# Side-chain changes in a minibinder for a Psychrobacter EF-hand domain-containing protein

Target, an EF-hand domain-containing protein from Psychrobacter: MNDDTKKKFTLLLEELINNAQPESRQIEINLELNKLSPDPFWSDYIFWSNKYVGEDGSINYEEFFDKISEYPKSNEYKTKSRILELAQKLIIRDFSKISEVDIVNEINKLSPDISWTNYLFVDKTCLNNDGSIDNEKFLNKIFKESWNENFR

Starting minibinder, 65 residues: KLRKLTEEEKESLKKEVSSDVQDVAAAYRRAIDDGDDDDDASGYSLDALLQVAAQRVLLEARRSQ

Co-folded model of the target and the binder:
């Protein structure tokens, strides 16, 4: 997380915690915090856990931000493996255990790039010459890992 | 400020959250069944309403007095 994102998250979370808010404002804050957080379980770490709260009741933001920033790395293998498994079923048209529609819906939920179908079926930039998926090229494209590493 | 929870408090709060979340879900389903629109009157998703319902219970318990 960059410093601007951390500042924005902190301001909204402090507003949520320290002030009585109408329901509509709480929903708005939570929608923005969910958007800012790389970890969908960030609220459990704050509201259901004592780990990131000091004895004075303040939030240990350095530790908390370190925790939620770990989520993409800790689940990376499982997510990438599932996407490749499902995409292979699309390519070979194996729908014996899961329908084509359900496969597409699940990859849409897992992929950070909504254009993943284009890379396989329209412009075909992530296919080998024989029509099989180039797994590394496909995963690097939809997770922008080569691009992200170059911008570090 | 957020005070720390004991394990007994966590268990009690789980029961309260479960009850309130069920009430919100029931009200949402009734609004869908009764309304002409596909959403409830607020326009928010069920997931957003449930998240806030749980947080309100926990914030009530954990805010400094």
């Amino acid at each position: 997380m960059n410093d601007d994102t951390k500042k924005k998250f902190t301001l909204l979370l402090e507003e949520l915690i320290n002030n009585a808010q109408p329901e509509s404002r709480q929903i708005e804050i939570n929608l923005e915090l969910n958007k800012l957080s790389p970890d969908p379980f960030w609220s459990d770490y704050i509201f259901w856990s004592n780990k990131y709260v000091g004895e004075d009741g303040s939030i240990n933001y350095e530790e908390f931000f370190d925790k939620i920033s770990e989520y993409p790395k800790s689940n990376e293998y499982k997510t990438k493996s599932r996407i490749l498994e499902l995409a292979q079923k699309l390519i070979i048209r194996d729908f014996s255990k899961i329908s084509e529609v359900d496969i597409v819906n699940e990859i849409n939920k897992l992929s950070p790039d909504i254009s993943w179908t284009n890379y396989l079926f329209v412009d075909k930039t992530c296919l080998n010459n024989d029509g099989s998926i180039d797994n590394e090229k496909f995963l690097n494209k939809i997770f922008k890992e080569s691009w992200n590493e170059n911008f570090r | 400020k957020l005070r720390k929870l004991t394990e007994e408090e966590k268990e009690s709060l789980k029961k309260e959250v479960s009850s309130d979340v069920q009430d919100v879900a029931a009200a949402y389903r009734r609004a869908i069944d009764d309304g002409d629109d596909d959403d409830d009157a607020s326009g928010y998703s069920l997931d957003a309403l449930l998240q806030v319902a749980a947080q309100r219970v926990l914030l009530e318990a954990r805010r400094s007095q």

In the starting model, the binder's second helix lay across a mixed surface of polar target residues (Q26, N30, N34) and nonpolar ones (I17, I27, F47). Its first helix leaned on target W48, and its N-terminal loop ran beside target N50 to G57. All structures and shifts in binding were computed, not measured.

Each step was compared with the current lead, initially the starting design. Residues belong to the binder unless identified as the target's.

## 1. K10→H

K10, in the first helix, only grazed target W48 and N50. In the prediction, variant K10→H behaved as a binder equivalent to the current lead, and it was not kept. The histidine rested against target W48 and hydrogen-bonded to its backbone, while V17 reached target F151. These extra contacts brought no clear benefit.

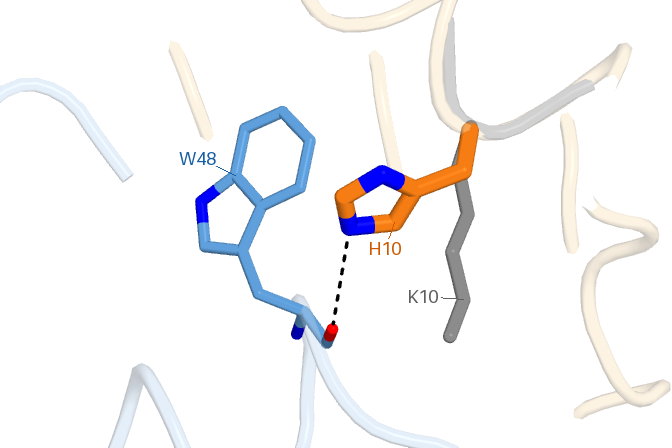
K10→H beside target W48, with the old side chain gray, the new one orange and the target's residues blue. Each close-up shows one of several predicted models, with close polar atoms joined by dashes; some don't hold up in repeat predictions, and the text doesn't count them.

## 2. L2→Q

L2, in the N-terminal loop, lay against target I17 and V53 and made a backbone-to-backbone hydrogen bond with target G57. Predicted affinity after L2→Q was essentially unchanged, so leucine stayed. Glutamine preserved all these contacts, suggesting that backbone placement mattered more here than a fully nonpolar side chain.

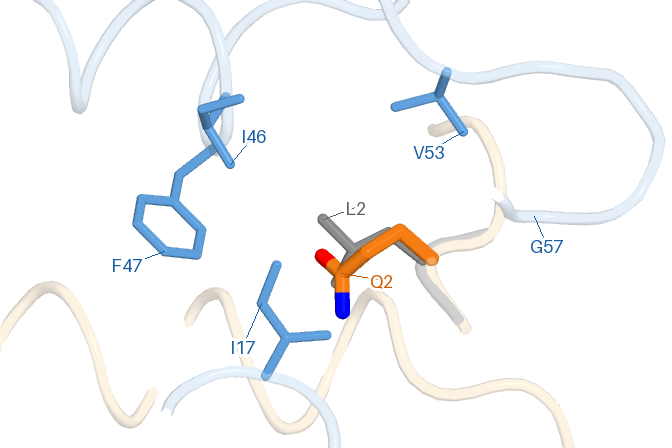
L2→Q among target I17, I46, F47, V53 and G57.

## 3. L2→R + Q55→H + R56→E + R63→L

L2 touched target I17 and V53. In the second helix, Q55 hydrogen-bonded to target N30 and R56 to target Q26; just beyond it, R63 bonded to the backbone of target L16, I17 and N19. The combination was expected to lower affinity sharply and was dropped. The variant could not be placed reliably on the target. Loss of those hydrogen bonds was a plausible cause, but no single change could be blamed.

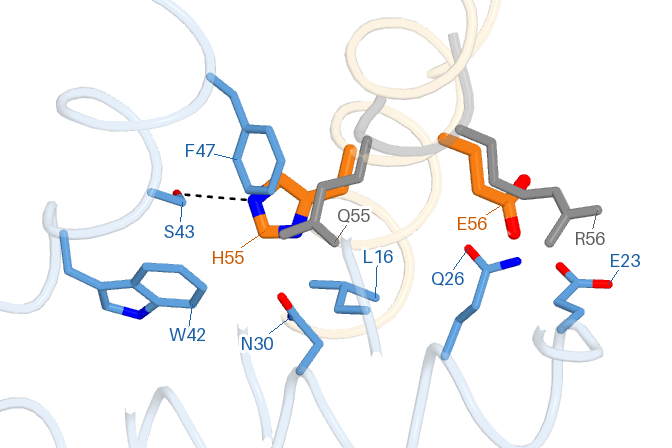
Q55→H and R56→E with target residues including Q26, N30 and F47.

## 4. A48→V

A48, in the second helix, scarcely reached target I27. A48→V was predicted to benefit binding, and the variant became the current lead. Valine settled against target I27 and L31, its added methyl groups probably covering nonpolar surface that alanine had left open. Along the helix, V52 gained contact with target N30, R56 with target E23, and Q55 hydrogen-bonded to target S43.

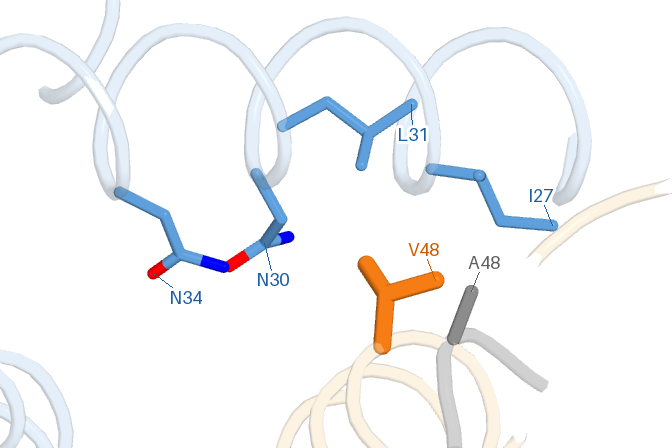
A48→V near target I27, N30, L31 and N34.

## 5. K1→G

The N-terminal K1 touched target G57 and hydrogen-bonded through its backbone to target N18. Variant K1→G was modelled as an improved binder and was carried forward with V48. Glycine kept the hydrogen bond but lost the contact with target G57. The contacts did not explain the gain.

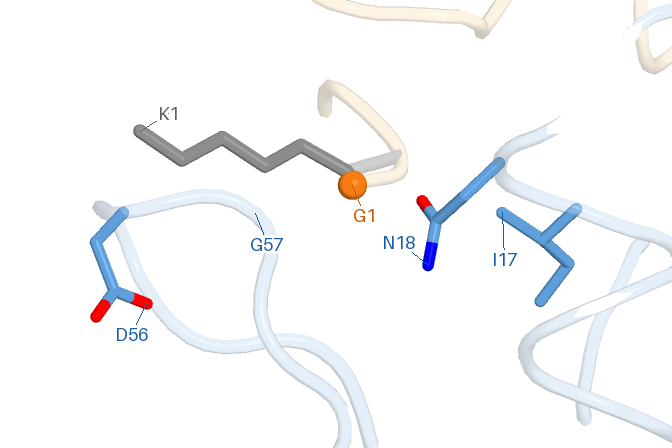
K1→G near target I17, N18, D56 and G57.

## 6. R62→Q

R62, at the end of the second helix, hydrogen-bonded to target N50 and to the backbone of target I46, F47 and S49. Computed affinity after R62→Q was reduced, and arginine was retained. Glutamine found no stable partner, and the bonds from Q55 to target S43 and R63 to target L16 also disappeared. The shorter amide probably lacked the reach and the multiple donors with which arginine engages backbone carbonyls.

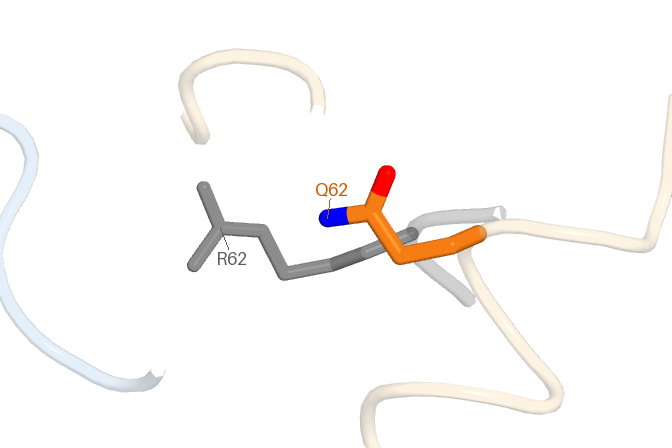
R62→Q, with no target residue close enough to draw.

## 7. D40→P

D40, in the loop between the helices, had no lasting contact with the target. D40→P was expected to leave affinity intact and was not adopted. Proline also stayed clear of the target, which may explain why a stiffer, uncharged residue made little difference.

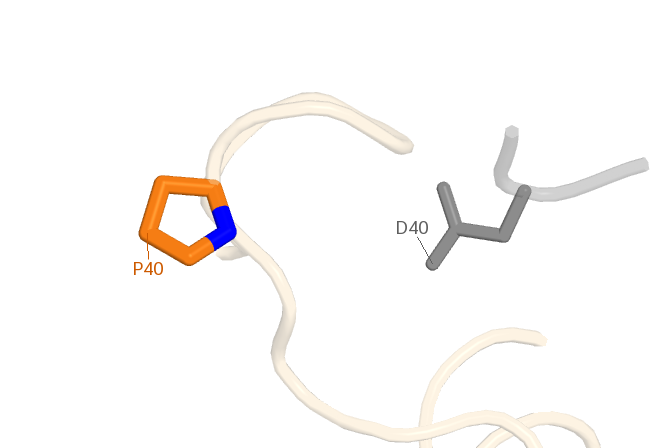
D40→P, with no target residue within drawing range.

## 8. L2→V + V48→M + V52→I + R62→E

L2 touched target I17 and V53. On the second helix, V48 covered target I27 and L31, V52 met target Q26, I27 and N30, and R62 bonded to the backbone around target F47. Together the changes were predicted to be severely detrimental to binding and were discarded. No dependable bound arrangement emerged. Glutamate cannot donate arginine's hydrogen bonds, and the larger residues at 48 and 52 may have crowded the interface, but these effects were not separated.

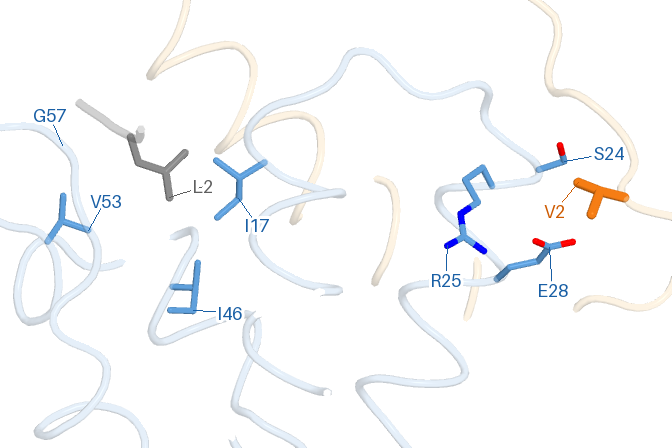
L2→V laid onto the earlier design's pose, with target residues including I17, I46, V53 and G57.

## 9. A41→Y

A41, in the connecting loop, had no steady partner on the target. Variant A41→Y was computed to bind about as well as the current lead, which stood. Tyrosine likewise formed no lasting contact, so its ring probably added little. Elsewhere, L49 reached target I27, and Q51 shifted its packing from target N30 to S43.

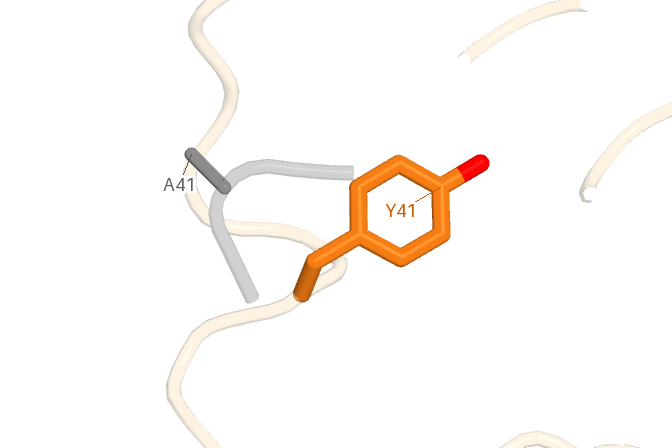
A41→Y, with no target residue near enough to show.

## 10. I32→K

I32, in the first helix, did not engage the target. Predicted affinity after I32→K stayed about the same, and the change was set aside. Lysine made no steady contact and altered no others, consistent with a position outside the interface.

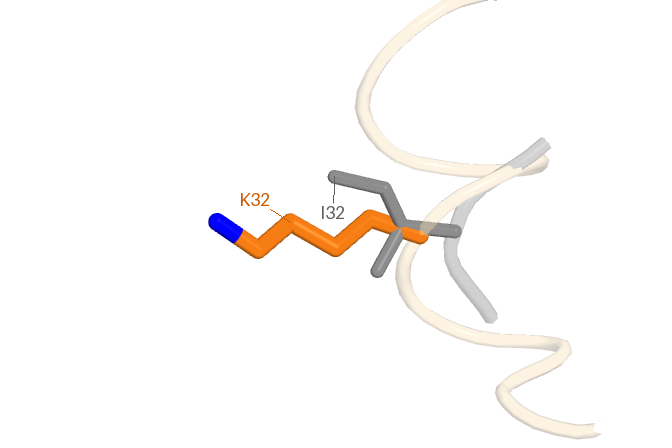
I32→K, with no target residue close enough to appear.

## 11. S64→I

S64, in the C-terminal tail, had no persistent target contact. S64→I was expected to lower affinity greatly, and the current lead stood. Isoleucine found no stable partner either, but the binder shifted: L13 and V17 left target W48, K10 moved against it, and V48 left target I27. The lost packing may account for the drop, though the contacts did not show why the binder moved.

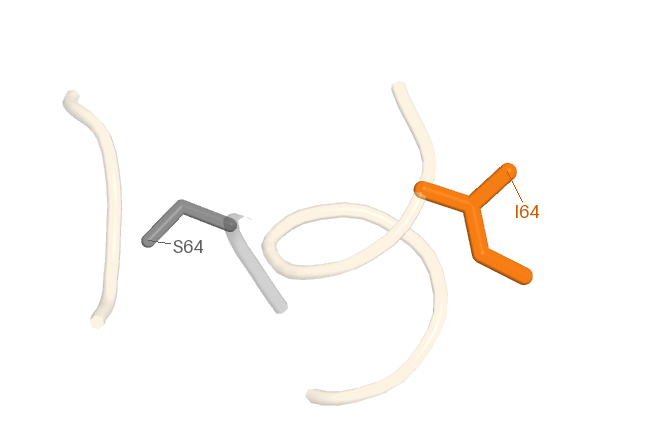
S64→I, with no target residue in drawing range.

## 12. V52→Y

V52, midway along the second helix, sat against target Q26, I27 and N30. V52→Y was predicted to be strongly detrimental to binding and was rejected. Tyrosine touched target E23, Q26 and I27 but not N30. Q55 lost its bond to target S43, and R56 its packing against target Q26. The ring was probably too bulky for this spot and disturbed its neighbours.

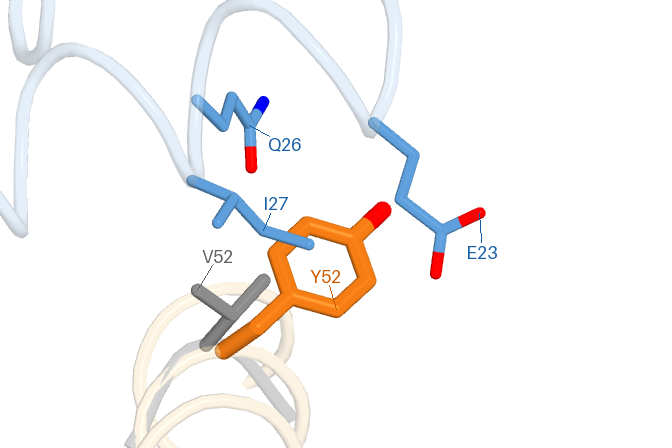
V52→Y beside target E23, Q26 and I27.

## 13. L59→M

L59, in the second helix, rested on target I17 and F47. In the model, variant L59→M behaved much like the current lead and was not taken up. Methionine kept both contacts and added target L16, but R63 lost its bonds to the backbone of target L16 and N19. The gains and losses may have cancelled.

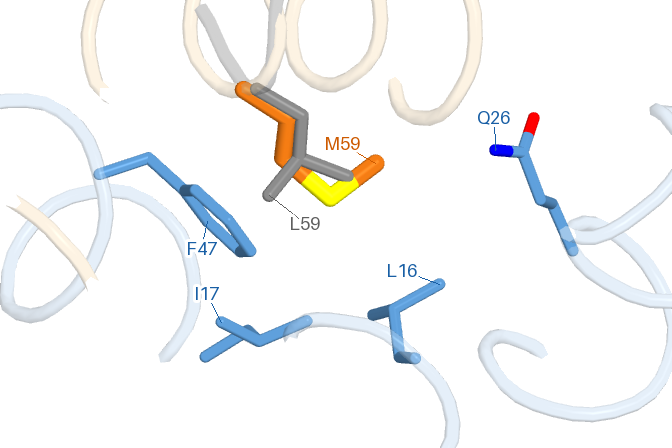
L59→M among target L16, I17, Q26 and F47.

## 14. D34→S + D40→P + A41→Y + S64→I

D34 in the first helix, D40 and A41 in the connecting loop, and S64 in the tail all lacked steady target contacts. The combination was expected to raise affinity, and all four changes entered the current lead.

Y41 now lay against target E23 and hydrogen-bonded to it, while I64 brushed target D56 and G57. V21 reached target F151, L49 replaced V48 against target I27, and R62 lost its bond to target S49. Singly, P40 and Y41 had appeared neutral and I64 very harmful, and S34 was never tried alone, so none could take the credit. Perhaps a stiffer, less acidic region let tyrosine approach the target's glutamate.

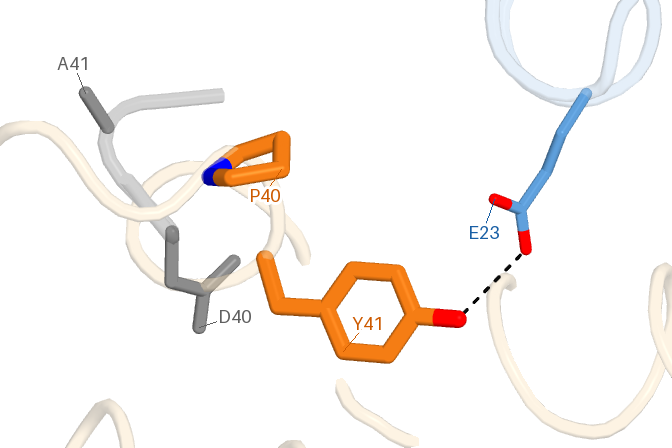
A41→Y and D40→P with target E23.

## 15. L13→A

L13, in the first helix, leaned on target W48. L13→A was predicted to be detrimental to binding, so leucine remained. Alanine still touched target W48 but probably covered less of its broad indole ring. V21 also lost its packing against target F151, as did Y41 and R56 against target E23.

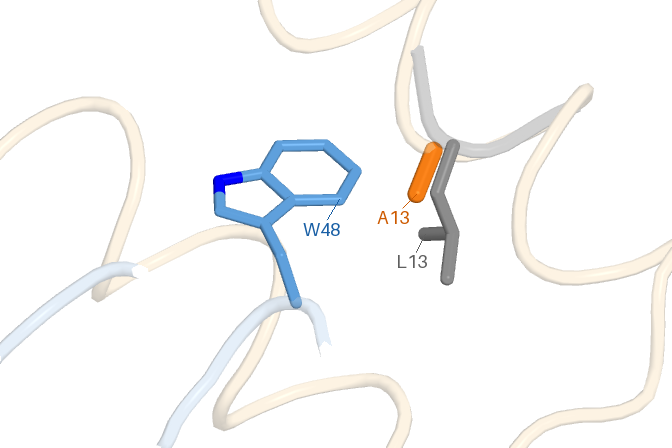
L13→A beside target W48.

## 16. K4→R + D47→E + L50→E + R62→M

K4, in the N-terminal loop, touched target N50 and formed a salt bridge with target E55. In the second helix, D47 sat near the like-charged target E136, L50 skimmed target N148 and F151, and R62 hydrogen-bonded to target I46, F47 and N50. The variant was modelled as a compromised binder and was not kept.

R4 held the salt bridge and added a bond to the backbone of target V53. E47 bonded to target N140 but remained near target E136, and E50 had no stable contact. M62 merely rested on target F47, and L13 left target W48. Losing the R62 hydrogen bonds may have outweighed the gains, in line with step 6, though this step did not isolate that change.

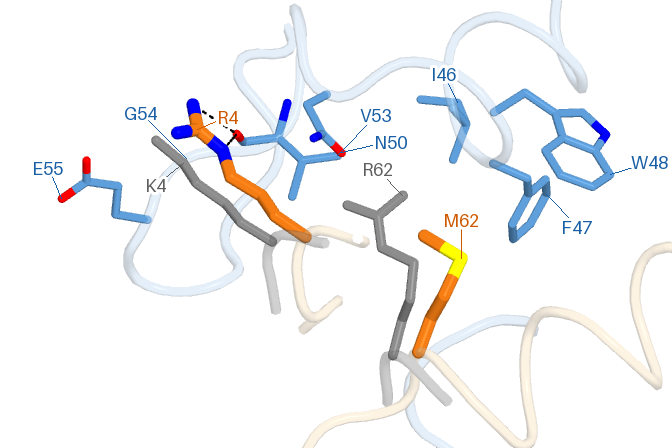
K4→R and R62→M with target residues including I46, F47, N50, V53 and E55.

## The final design

The best design came from step 14 and carried K1→G + D34→S + D40→P + A41→Y + A48→V + S64→I. It was predicted to bind far better than the starting design, with a confidently modelled interface.

Final sequence: GLRKLTEEEKESLKKEVSSDVQDVAAAYRRAIDSGDDDDPYSGYSLDVLLQVAAQRVLLEARRIQ

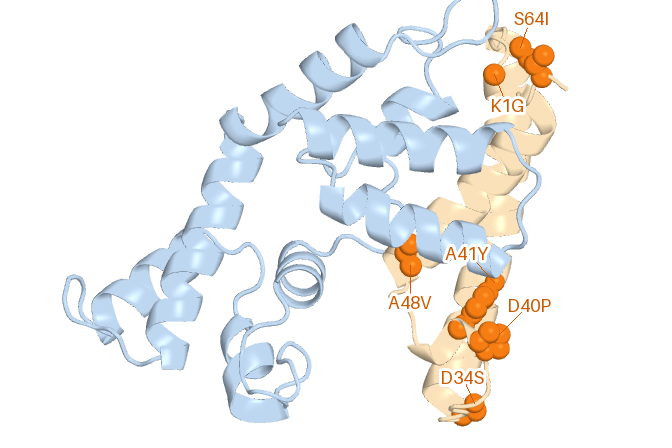
The final complex, with the target pale blue, the binder pale orange and side chains that differ from the start as orange spheres.

## What this target wants from a binder

The predictions favored a second helix that combined compact nonpolar side chains with long hydrogen-bonding ones. V48, L49 and V52 covered the patch around target I27 and L31, while L58 and L59 met target F47. Valine was preferred to alanine at 48, and methionine was tolerated at 59. Q51 and Q55 bonded to target N30 and its neighbours, R56 to target Q26, and R62 and R63 to the target's backbone.

Around this core, the models favored leucine over alanine at 13, against target W48, and glycine over lysine at 1. The N-terminal loop attached through backbone hydrogen bonds and the K4 salt bridge, and it accepted glutamine at 2. Y41 reached target E23 only in the combination with S34, P40 and I64.

The predictions argued against a bulky ring at 52, isoleucine at 64 without its accompanying changes, and the joint replacement of L2, Q55, R56 and R63 tried here. They also favored keeping arginine at 62, since every variant without it was predicted to bind more weakly.